# Nanobody recognition of a Phycisphaerae nucleotidyltransferase

The target was a nucleotidyltransferase from Phycisphaerae, possibly a single domain of the protein, and the binder was a 125-residue nanobody.

Target sequence: MVKQELTTRLRTAIEHSPYRPSIKSVAVFGSHLHGTAGPDSDIDVLIDFTPEATIGLLEFIEIQEQLTAALGRKVDLLTPQSLSKYFRNQVLHEAQPVYEA

Starting nanobody: QVQLQESGGGLVQAGGSLRLSCAASGRTSSLKLMGWFRQAPGKEREFVAAITVRQGYAKYVDSVKGRFTISRDNSKNTVYLEMNSLKPEDTAVYYCGALERNDIYSLLGGNLDYWGQGTQVTVSS

In silico complex, binder last:
């Protein structure tokens, strides 16, 4: 129930985002899969952009804050490149898809 | 070309503070992003924090949020990393990096145009 509401809120926020045309996919994964996560309750969100996208640090931060506001919980936005090579494959296989363009 | 020079590293006890500086010289007007990365022995280099050169917006790795602050002084082409509440886990060589593009994949993937030589930070327990 909490999982389903979380994914619905996240999908809705992405679908209404001005950055939606640049977003290829979004998934959620657990903080313990990060290998360095503390006891924080932050939501780990994996995002990938289309090849045509020109997303910089400012836009990335704006997306992260939009999702944080939509979920009412702090979102830690990550790309596949930011994942440790030791955990990347595990995270990619275990992540729960939320949005796909 | 751009050259980056880090300073401010050293040995500090847990709970202590350090301020790292990264001075940029050369053709610095082309820079869009600057940031800090760190590498502990036997580990891959990891993103710590970055700042947009003109706008001053910052992003941090989750493990340092609330403890580290990145800032910059445009008049000196210098970026700082204020490190508070240091932990032994923060022990690493800290590298300054810079990008001429505002590109999140290059930034978070650690594919930057320029790197400094690194400065050692050691946090004793």
């Amino acid at each position: 129930m909490v999982k389903q509401e979380l994914t619905t809120r996240l999908r809705t926020a992405i679908e209404h985002s001005p950055y939606r045309p640049s977003i290829k996919s979004v998934a959620v994964f657990g903080s313990h899969l990060h290998g360095t996560a503390g006891p924080d309750s932050d939501i780990d969100v994996l995002i990938d952009f289309t090849p045509e996208a020109t997303i910089g640090l400012l836009e990335f931060i704006e997306i992260q804050e939009q999702l944080t506001a939509a979920l009412g919980r702090k979102v830690d936005l990550l790309t596949p490149q930011s994942l440790s090579k030791y955990f990347r494959n595990q995270v990619l296989h275990e992540a729960q898809p939320v949005y796909e363009a | 070309q751009v050259q980056l020079q880090e300073s401010g590293g050293g040995l500090v006890q847990a709970g202590g503070s350090l301020r790292l500086s990264c001075a940029a010289s050369g053709r610095t007007s082309s820079l869009k992003l600057m940031g800090w990365f760190r590498q502990a022995p036997g580990k891959e280099r990891e993103f710590v924090a970055a700042i947009t050169v003109r706008q001053g917006y910052a992003k941090y790795v989750d493990s340092v949020k609330g403890r580290f602050t990145i800032s910059r002084d445009n008049s000196k082409n210098t970026v700082y990393l204020e490190m508070n509440s240091l932990k032994p886990e923060d022990t690493a060589v800290y590298y300054c990096g810079a990008l001429e593009r505002n590109d999140i994949y290059s930034l978070l993937g650690g594919n930057l145009d320029y790197w400094g030589q690194g400065t050692q930070v050691t946090v004793s327990s």

The site on the target included a loop, Thr54 to Gly56, and the following helix, which carried Leu57, Leu58, Glu59 and Phe60. Nearby lay Phe49, Asp76, Gln81 and Lys85. All structures and binding outcomes here were computed, and none was measured.

Each step altered the template, the best design up to that point. Numbering ran sequentially along each chain, without an antibody scheme.

## 1. Positions 55 and 100

Glutamine 55 was changed to glutamate in the binding loop CDR2, and glutamate 100 to aspartate in CDR3. The starting nanobody could not be placed reliably, so its contacts were unknown.

The variant scored above the start and became the template. It adopted a defined pose, with Glu55 grazing target Leu58 and Asp100 making no lasting contact. Such sparse contacts did not explain the gain.

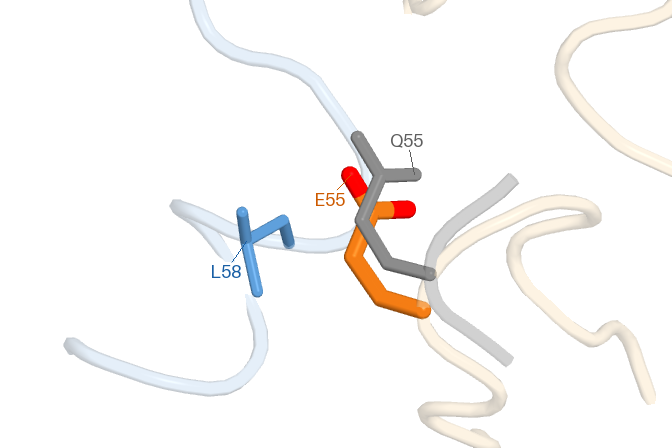
Glutamine 55 to glutamate beside target Leu58, with the old side chain gray, the new one orange and the target blue. Here and below, any dashes link polar atoms that lie close in one sampled model; a bond that most other predictions lack is treated as absent in the text.

## 2. Positions 57 and 105

This step changed tyrosine 57 to lysine and tyrosine 105 to tryptophan. Tyr57 had rested on target Leu58. Tyr105 had lain against target Phe49, Thr79 and Gln81, hydrogen-bonding to Asp48 and the Phe49 backbone.

A large predicted loss followed, and no reliable pose remained. Lysine may have covered the leucine poorly, or tryptophan may have been too bulky.

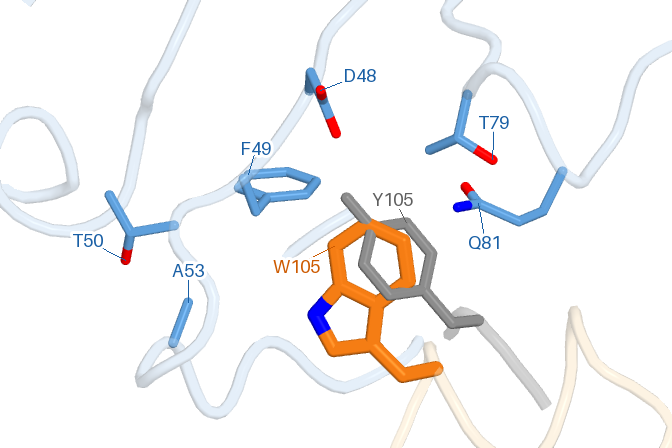
Tyrosine 105 to tryptophan near target Asp48, Phe49, Thr79 and Gln81.

## 3. Positions 50 and 52

In CDR2, alanine 50 went to isoleucine and threonine 52 to methionine. Ala50 had brushed target Leu57, while Thr52 had packed against it.

The variant scored far below the template and could not be placed with confidence. Both side chains had grown, which suggested crowding around that leucine.

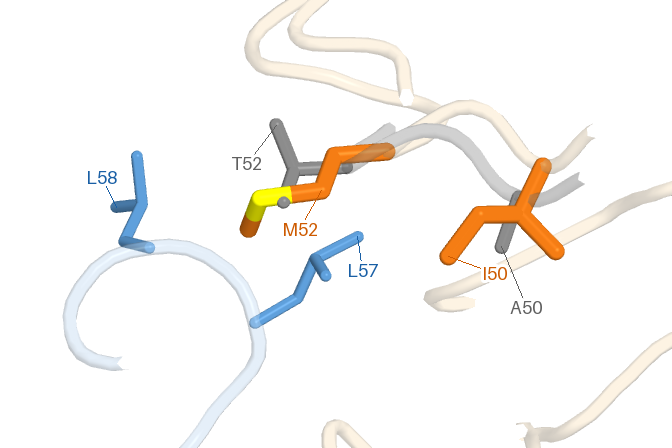
Threonine 52 to methionine and alanine 50 to isoleucine beside target Leu57 and Leu58.

## 4. Positions 103 and 107

The substitutions were aspartate 103 to asparagine and leucine 107 to valine. Asp103 had lightly touched target Ile55 and Gly56, and Leu107 had leaned on target Leu57.

The predicted effect was negative, and the pose became uncertain. Valine perhaps fell short of the target leucine, although the lost charge could also have mattered.

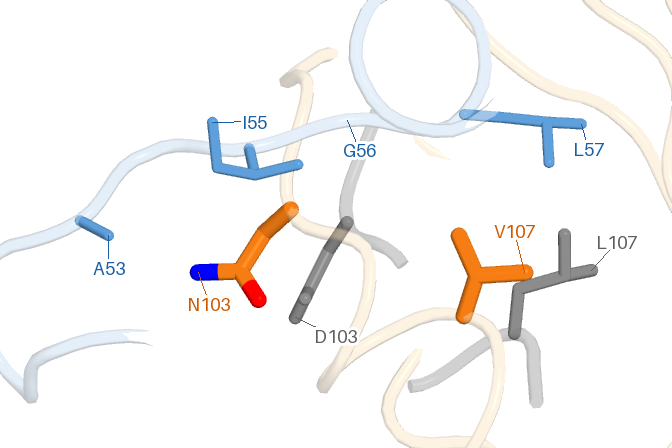
Aspartate 103 to asparagine and leucine 107 to valine near target Ile55, Gly56 and Leu57.

## 5. Positions 55, 58 and 109

Glutamate 55 was changed to lysine, alanine 58 to threonine and glycine 109 to isoleucine. The old residues had only skimmed target Leu58, Ile61 and Gln81, respectively.

This variant was expected to be a much weaker binder and had no dependable pose. Those marginal contacts offered little explanation, leaving charge reversal, added bulk and lost glycine flexibility as possibilities.

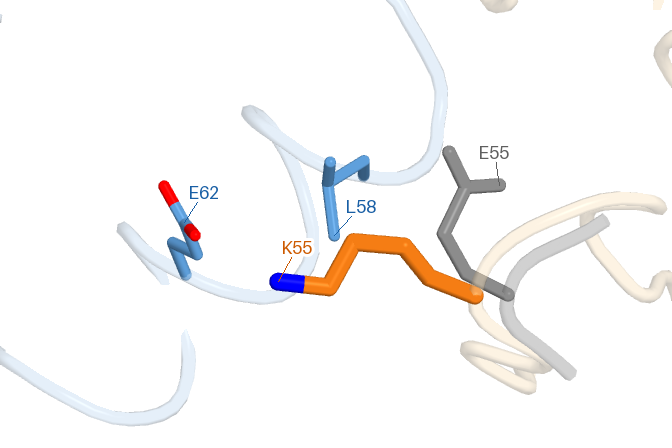
Glutamate 55 to lysine, overlaid on the template's pose, near target Leu58 and Glu62.

## 6. Positions 33 and 102

This step took leucine 33, in CDR1, to arginine and asparagine 102 to lysine. Leu33 had contacted target Leu57. Asn102 had sat against target Gly56, hydrogen-bonding to Glu59 and the Leu57 backbone.

The predicted loss was large, with no settled pose. Long cationic side chains probably fitted poorly at the start of the target helix, where exposed backbone NH groups favor hydrogen-bond acceptors.

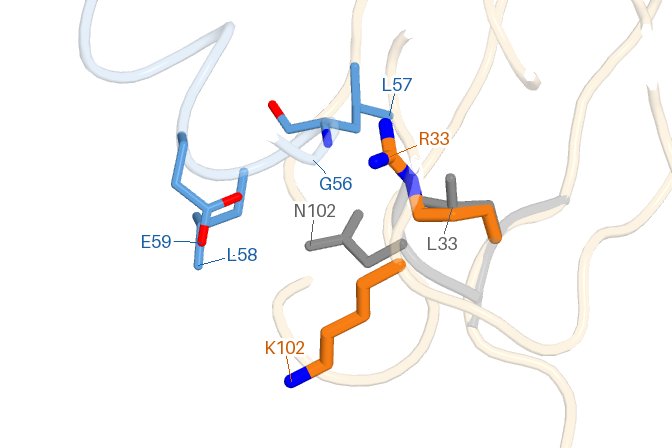
Asparagine 102 to lysine and leucine 33 to arginine, overlaid on the template's pose, beside target Gly56 through Glu59.

## 7. Positions 52 and 57

Threonine 52 went to valine and tyrosine 57 to phenylalanine. They had packed against target Leu57 and Leu58, respectively.

The variant scored far below the template, and its placement was unresolved. Each substitution removed a hydroxyl while roughly preserving shape, so at least one hydroxyl may have supported the loop's conformation or solvation. Neither had shown a hydrogen bond to the target.

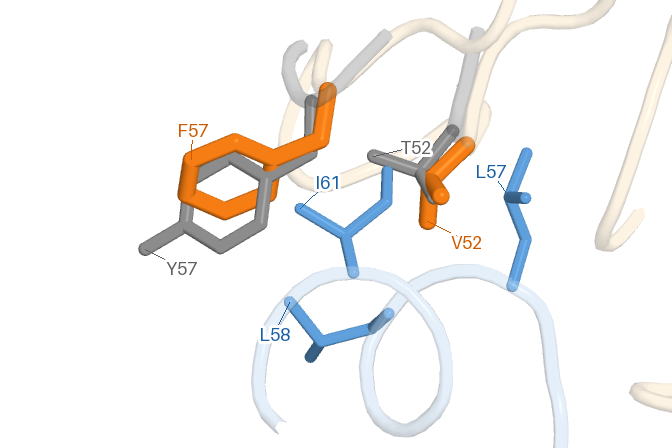
Tyrosine 57 to phenylalanine and threonine 52 to valine near target Leu57, Leu58 and Ile61.

## 8. Positions 103 and 104

Aspartate 103, at the fringe of the target loop, was changed to tyrosine, and isoleucine 104 to threonine. Ile104 had nestled among target Ile55, Gly56, Leu57 and Phe60, with a main-chain hydrogen bond to Ile55.

The predicted effect was strongly negative, and no trustworthy pose emerged. A smaller, polar threonine plausibly suited this hydrophobic patch poorly, though the tyrosine's bulk could have contributed.

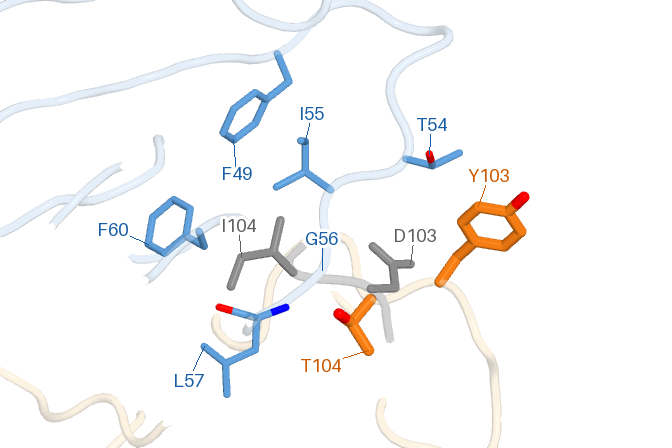
Isoleucine 104 to threonine and aspartate 103 to tyrosine, overlaid on the template's pose, near target Ile55, Leu57 and Phe60.

## 9. Positions 52 and 105

The substitutions were threonine 52 to serine and tyrosine 105 to valine. Thr52 had touched target Leu57, while Tyr105 had hydrogen-bonded to target Asp48 and Phe49 and covered Thr79 and Gln81.

A large predicted gain made this the new template. Ser52 still met target Leu57, and Val105 packed against target Phe49 and Gln81 without the tyrosine's hydrogen bonds. Target Leu57 gained contact with binder Tyr57 but lost Lys59 and Leu107, and binder Leu108 left target Ser82. A compact residue at 105 may have let CDR3 seat better, although neither substitution was tested alone.

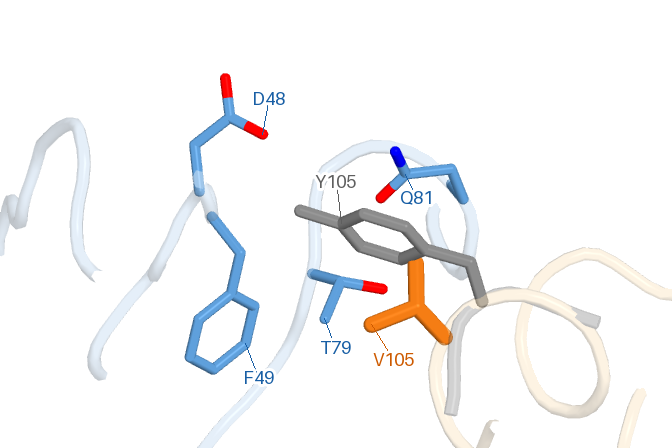
Tyrosine 105 to valine among target Asp48, Phe49, Thr79 and Gln81.

## 10. Positions 33, 104 and 108

Leucine 33 went to phenylalanine, isoleucine 104 to leucine and leucine 108 to glutamine. Leu33 had contacted target Leu57, Leu108 had contacted target Phe60, and Ile104 had met both, along with the preceding loop.

The variant was expected to be a far weaker binder and lacked a clear pose. Altered shape at 33 or 104, or polarity at 108, probably disturbed the hydrophobic fit.

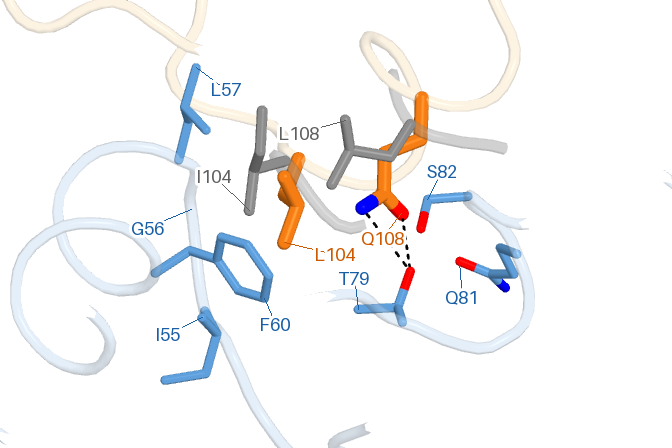
Isoleucine 104 to leucine and leucine 108 to glutamine near target Ile55, Leu57, Phe60 and Ser82.

## 11. Positions 33 and 105

This step changed leucine 33 to aspartate and valine 105 back to tyrosine. Leu33 had rested on target Leu57, and Val105 on target Phe49 and Gln81.

The variant scored far below the template and took a different pose. Asp33 hydrogen-bonded to the target Leu57 backbone but lay near the like charge of Glu59. Tyr105 now bonded through its main chain to target Ile55 and covered Gly56, Leu57 and Phe60, much as binder Ile104 had done. Either this apparent slippage of CDR3 or the repulsion could have caused the loss.

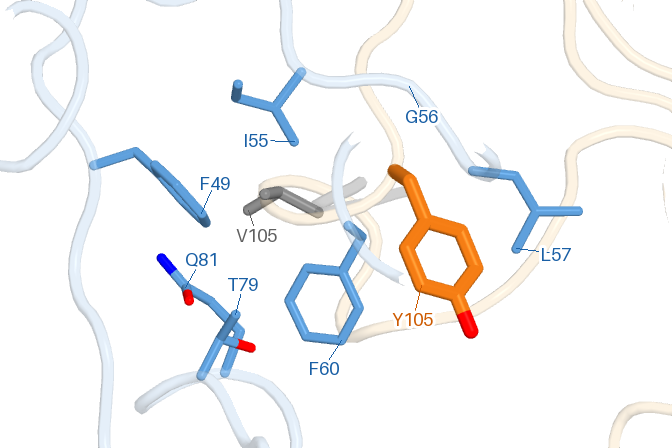
Valine 105 to tyrosine with target Phe49, Ile55, Leu57, Phe60 and Gln81.

## 12. Positions 33, 52 and 55

Leucine 33 was changed to aspartate, serine 52 to threonine and glutamate 55 to glutamine. The first two had touched target Leu57, while Glu55 had no persistent partner.

The predicted effect was positive, and the variant became the template. Asp33 packed against target Leu57 and hydrogen-bonded to its backbone, Thr52 spanned target Leu57 and Leu58, and Gln55 met the latter. Binder Glu44 gained a salt bridge to target Lys85, and binder Asp103 a main-chain bond to target Ile55. Ile104 replaced Val105 against target Phe49, while binder Tyr57 left target Leu57.

Aspartate may have capped the start of the target helix, though its contribution was not isolated. Its acceptance here suggested that the previous loss had involved Tyr105 or that particular combination of residues.

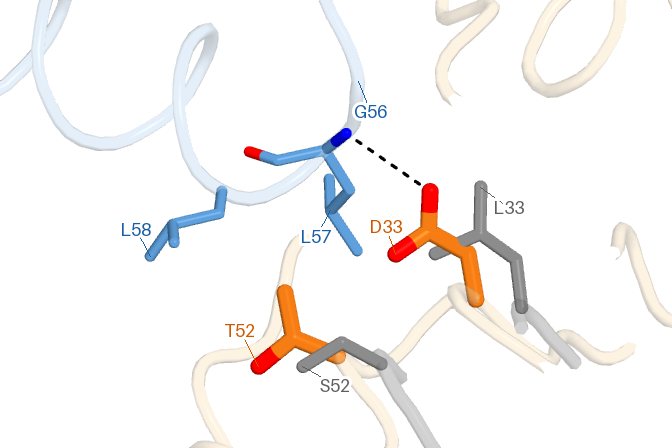
Leucine 33 to aspartate and serine 52 to threonine beside target Gly56, Leu57 and Leu58.

## 13. Positions 104 and 109

Isoleucine 104 went to phenylalanine and glycine 109 to valine. Ile104 had sat among target Phe49, Ile55, Gly56, Leu57 and Phe60, whereas Gly109 had just reached target Gln81.

The result was a large predicted loss. Phe104 kept the main-chain bond but exchanged target Phe49 for Thr79, and Val109 pressed on target Gln81. Binder Asp33 and Lys59 lost their hydrogen bonds to target Leu57 and Gln64, respectively, suggesting that the added bulk had shifted the interface.

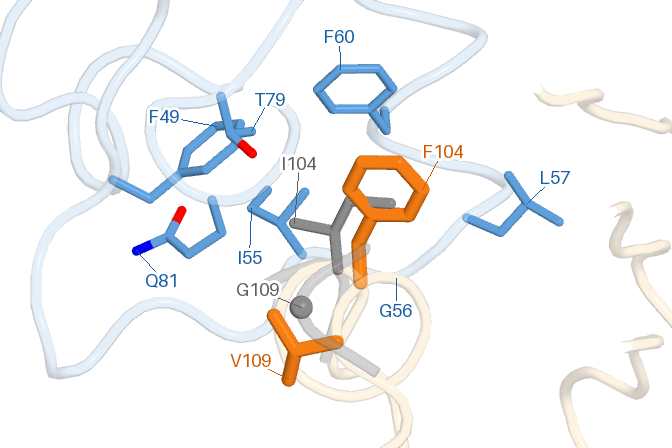
Isoleucine 104 to phenylalanine and glycine 109 to valine near target Phe49, Leu57, Phe60 and Gln81.

## 14. Positions 55 and 108

The substitutions were glutamine 55 to isoleucine and leucine 108 to serine. Gln55 had lain against target Leu58, and Leu108 against target Phe60 and Ser82.

The predicted effect was strongly negative, leaving the pose undetermined. As in step 10, a polar residue at 108 may have left the target phenylalanine poorly covered, but a cost from the new isoleucine could not be excluded.

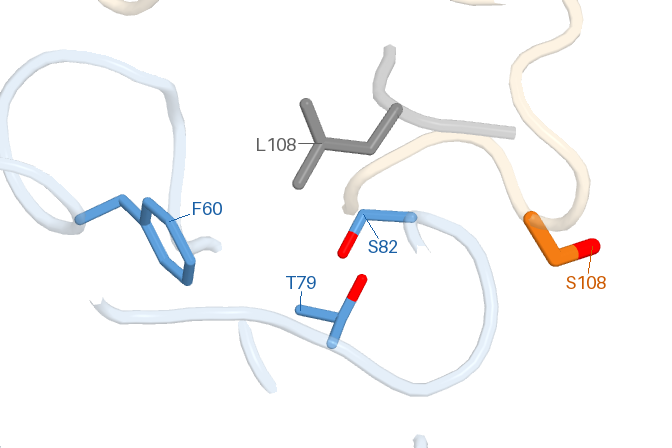
Leucine 108 to serine, overlaid on the template's pose, near target Phe60, Thr79 and Ser82.

## 15. Positions 33, 52 and 102

Aspartate 33 was changed to alanine, threonine 52 to serine and asparagine 102 to glycine. Asp33 had bonded to the target Leu57 backbone, Thr52 had touched both target leucines, and Asn102 had covered target Gly56.

The variant scored far below the template and found no convincing placement. Since serine had been tolerated in step 9, the missing acceptor at 33 or a looser loop at 102 seemed the likelier cause.

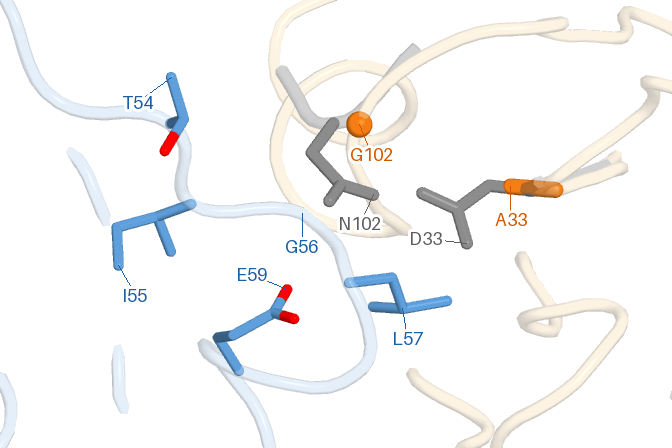
Asparagine 102 to glycine and aspartate 33 to alanine, overlaid on the template's pose, near target Gly56, Leu57 and Glu59.

## 16. Positions 52, 103 and 104

This step took threonine 52 to serine, aspartate 103 to glutamate and isoleucine 104 to valine. Thr52 had met target Leu57 and Leu58. The other two had bonded to the target Ile55 backbone, with Ile104 also covering the hydrophobic patch.

The variant was expected to be a much weaker binder. In its altered pose, Ser52 only grazed target Leu58, and neither Glu103 nor Val104 held a stable contact. Together, these conservative changes apparently dislodged CDR3.

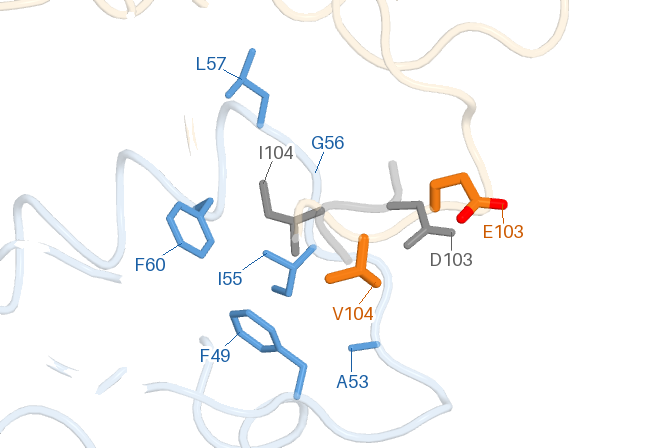
Isoleucine 104 to valine and aspartate 103 to glutamate near target Phe49, Ile55, Leu57 and Phe60.

## The resulting design

The best design was the template from step 12, which scored far above the start. Its net substitutions were leucine 33 to aspartate, glutamate 100 to aspartate and tyrosine 105 to valine, and its interface was modelled with confidence.

Final nanobody: QVQLQESGGGLVQAGGSLRLSCAASGRTSSLKDMGWFRQAPGKEREFVAAITVRQGYAKYVDSVKGRFTISRDNSKNTVYLEMNSLKPEDTAVYYCGALDRNDIVSLLGGNLDYWGQGTQVTVSS

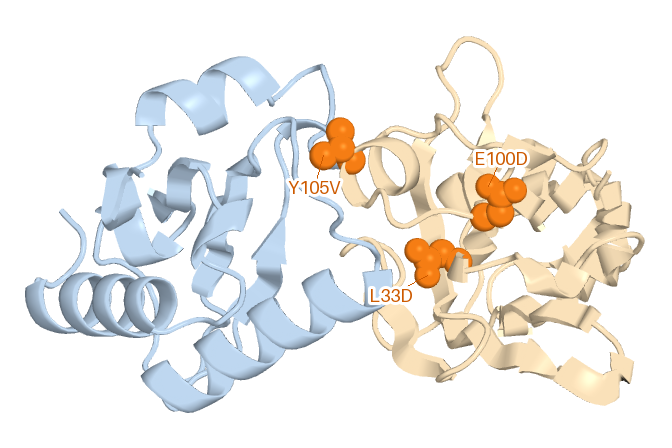
The final complex, with the target pale blue, the binder pale orange and side chains that differ from the start as orange spheres.

The predictions favored a close hydrophobic fit around target Leu57 and Phe60, supplied by isoleucine at binder position 104 and leucines at 107 and 108, with a compact valine at 105. They also favored pairing with the target backbone, through the Asp33 side chain at Leu57 and the main chain of 103 and 104 at Ile55, with binder Asn102 over target Gly56.

In CDR2, the preferred designs held a small hydroxyl residue at 52 and tyrosine at 57 beside the target leucines. At the rim, binder Lys59 and Lys65 paired with target Asp76, and binder Glu44 with target Lys85, although these positions were never varied.

Because substitutions always came in groups, the cautions remained inferences. The predictions disfavored designs with extra bulk at 50, 52, 104 or 109, aromatic rings at 105, positive charge near the start of the target helix, or smaller or more polar side chains at 104, 107 and 108.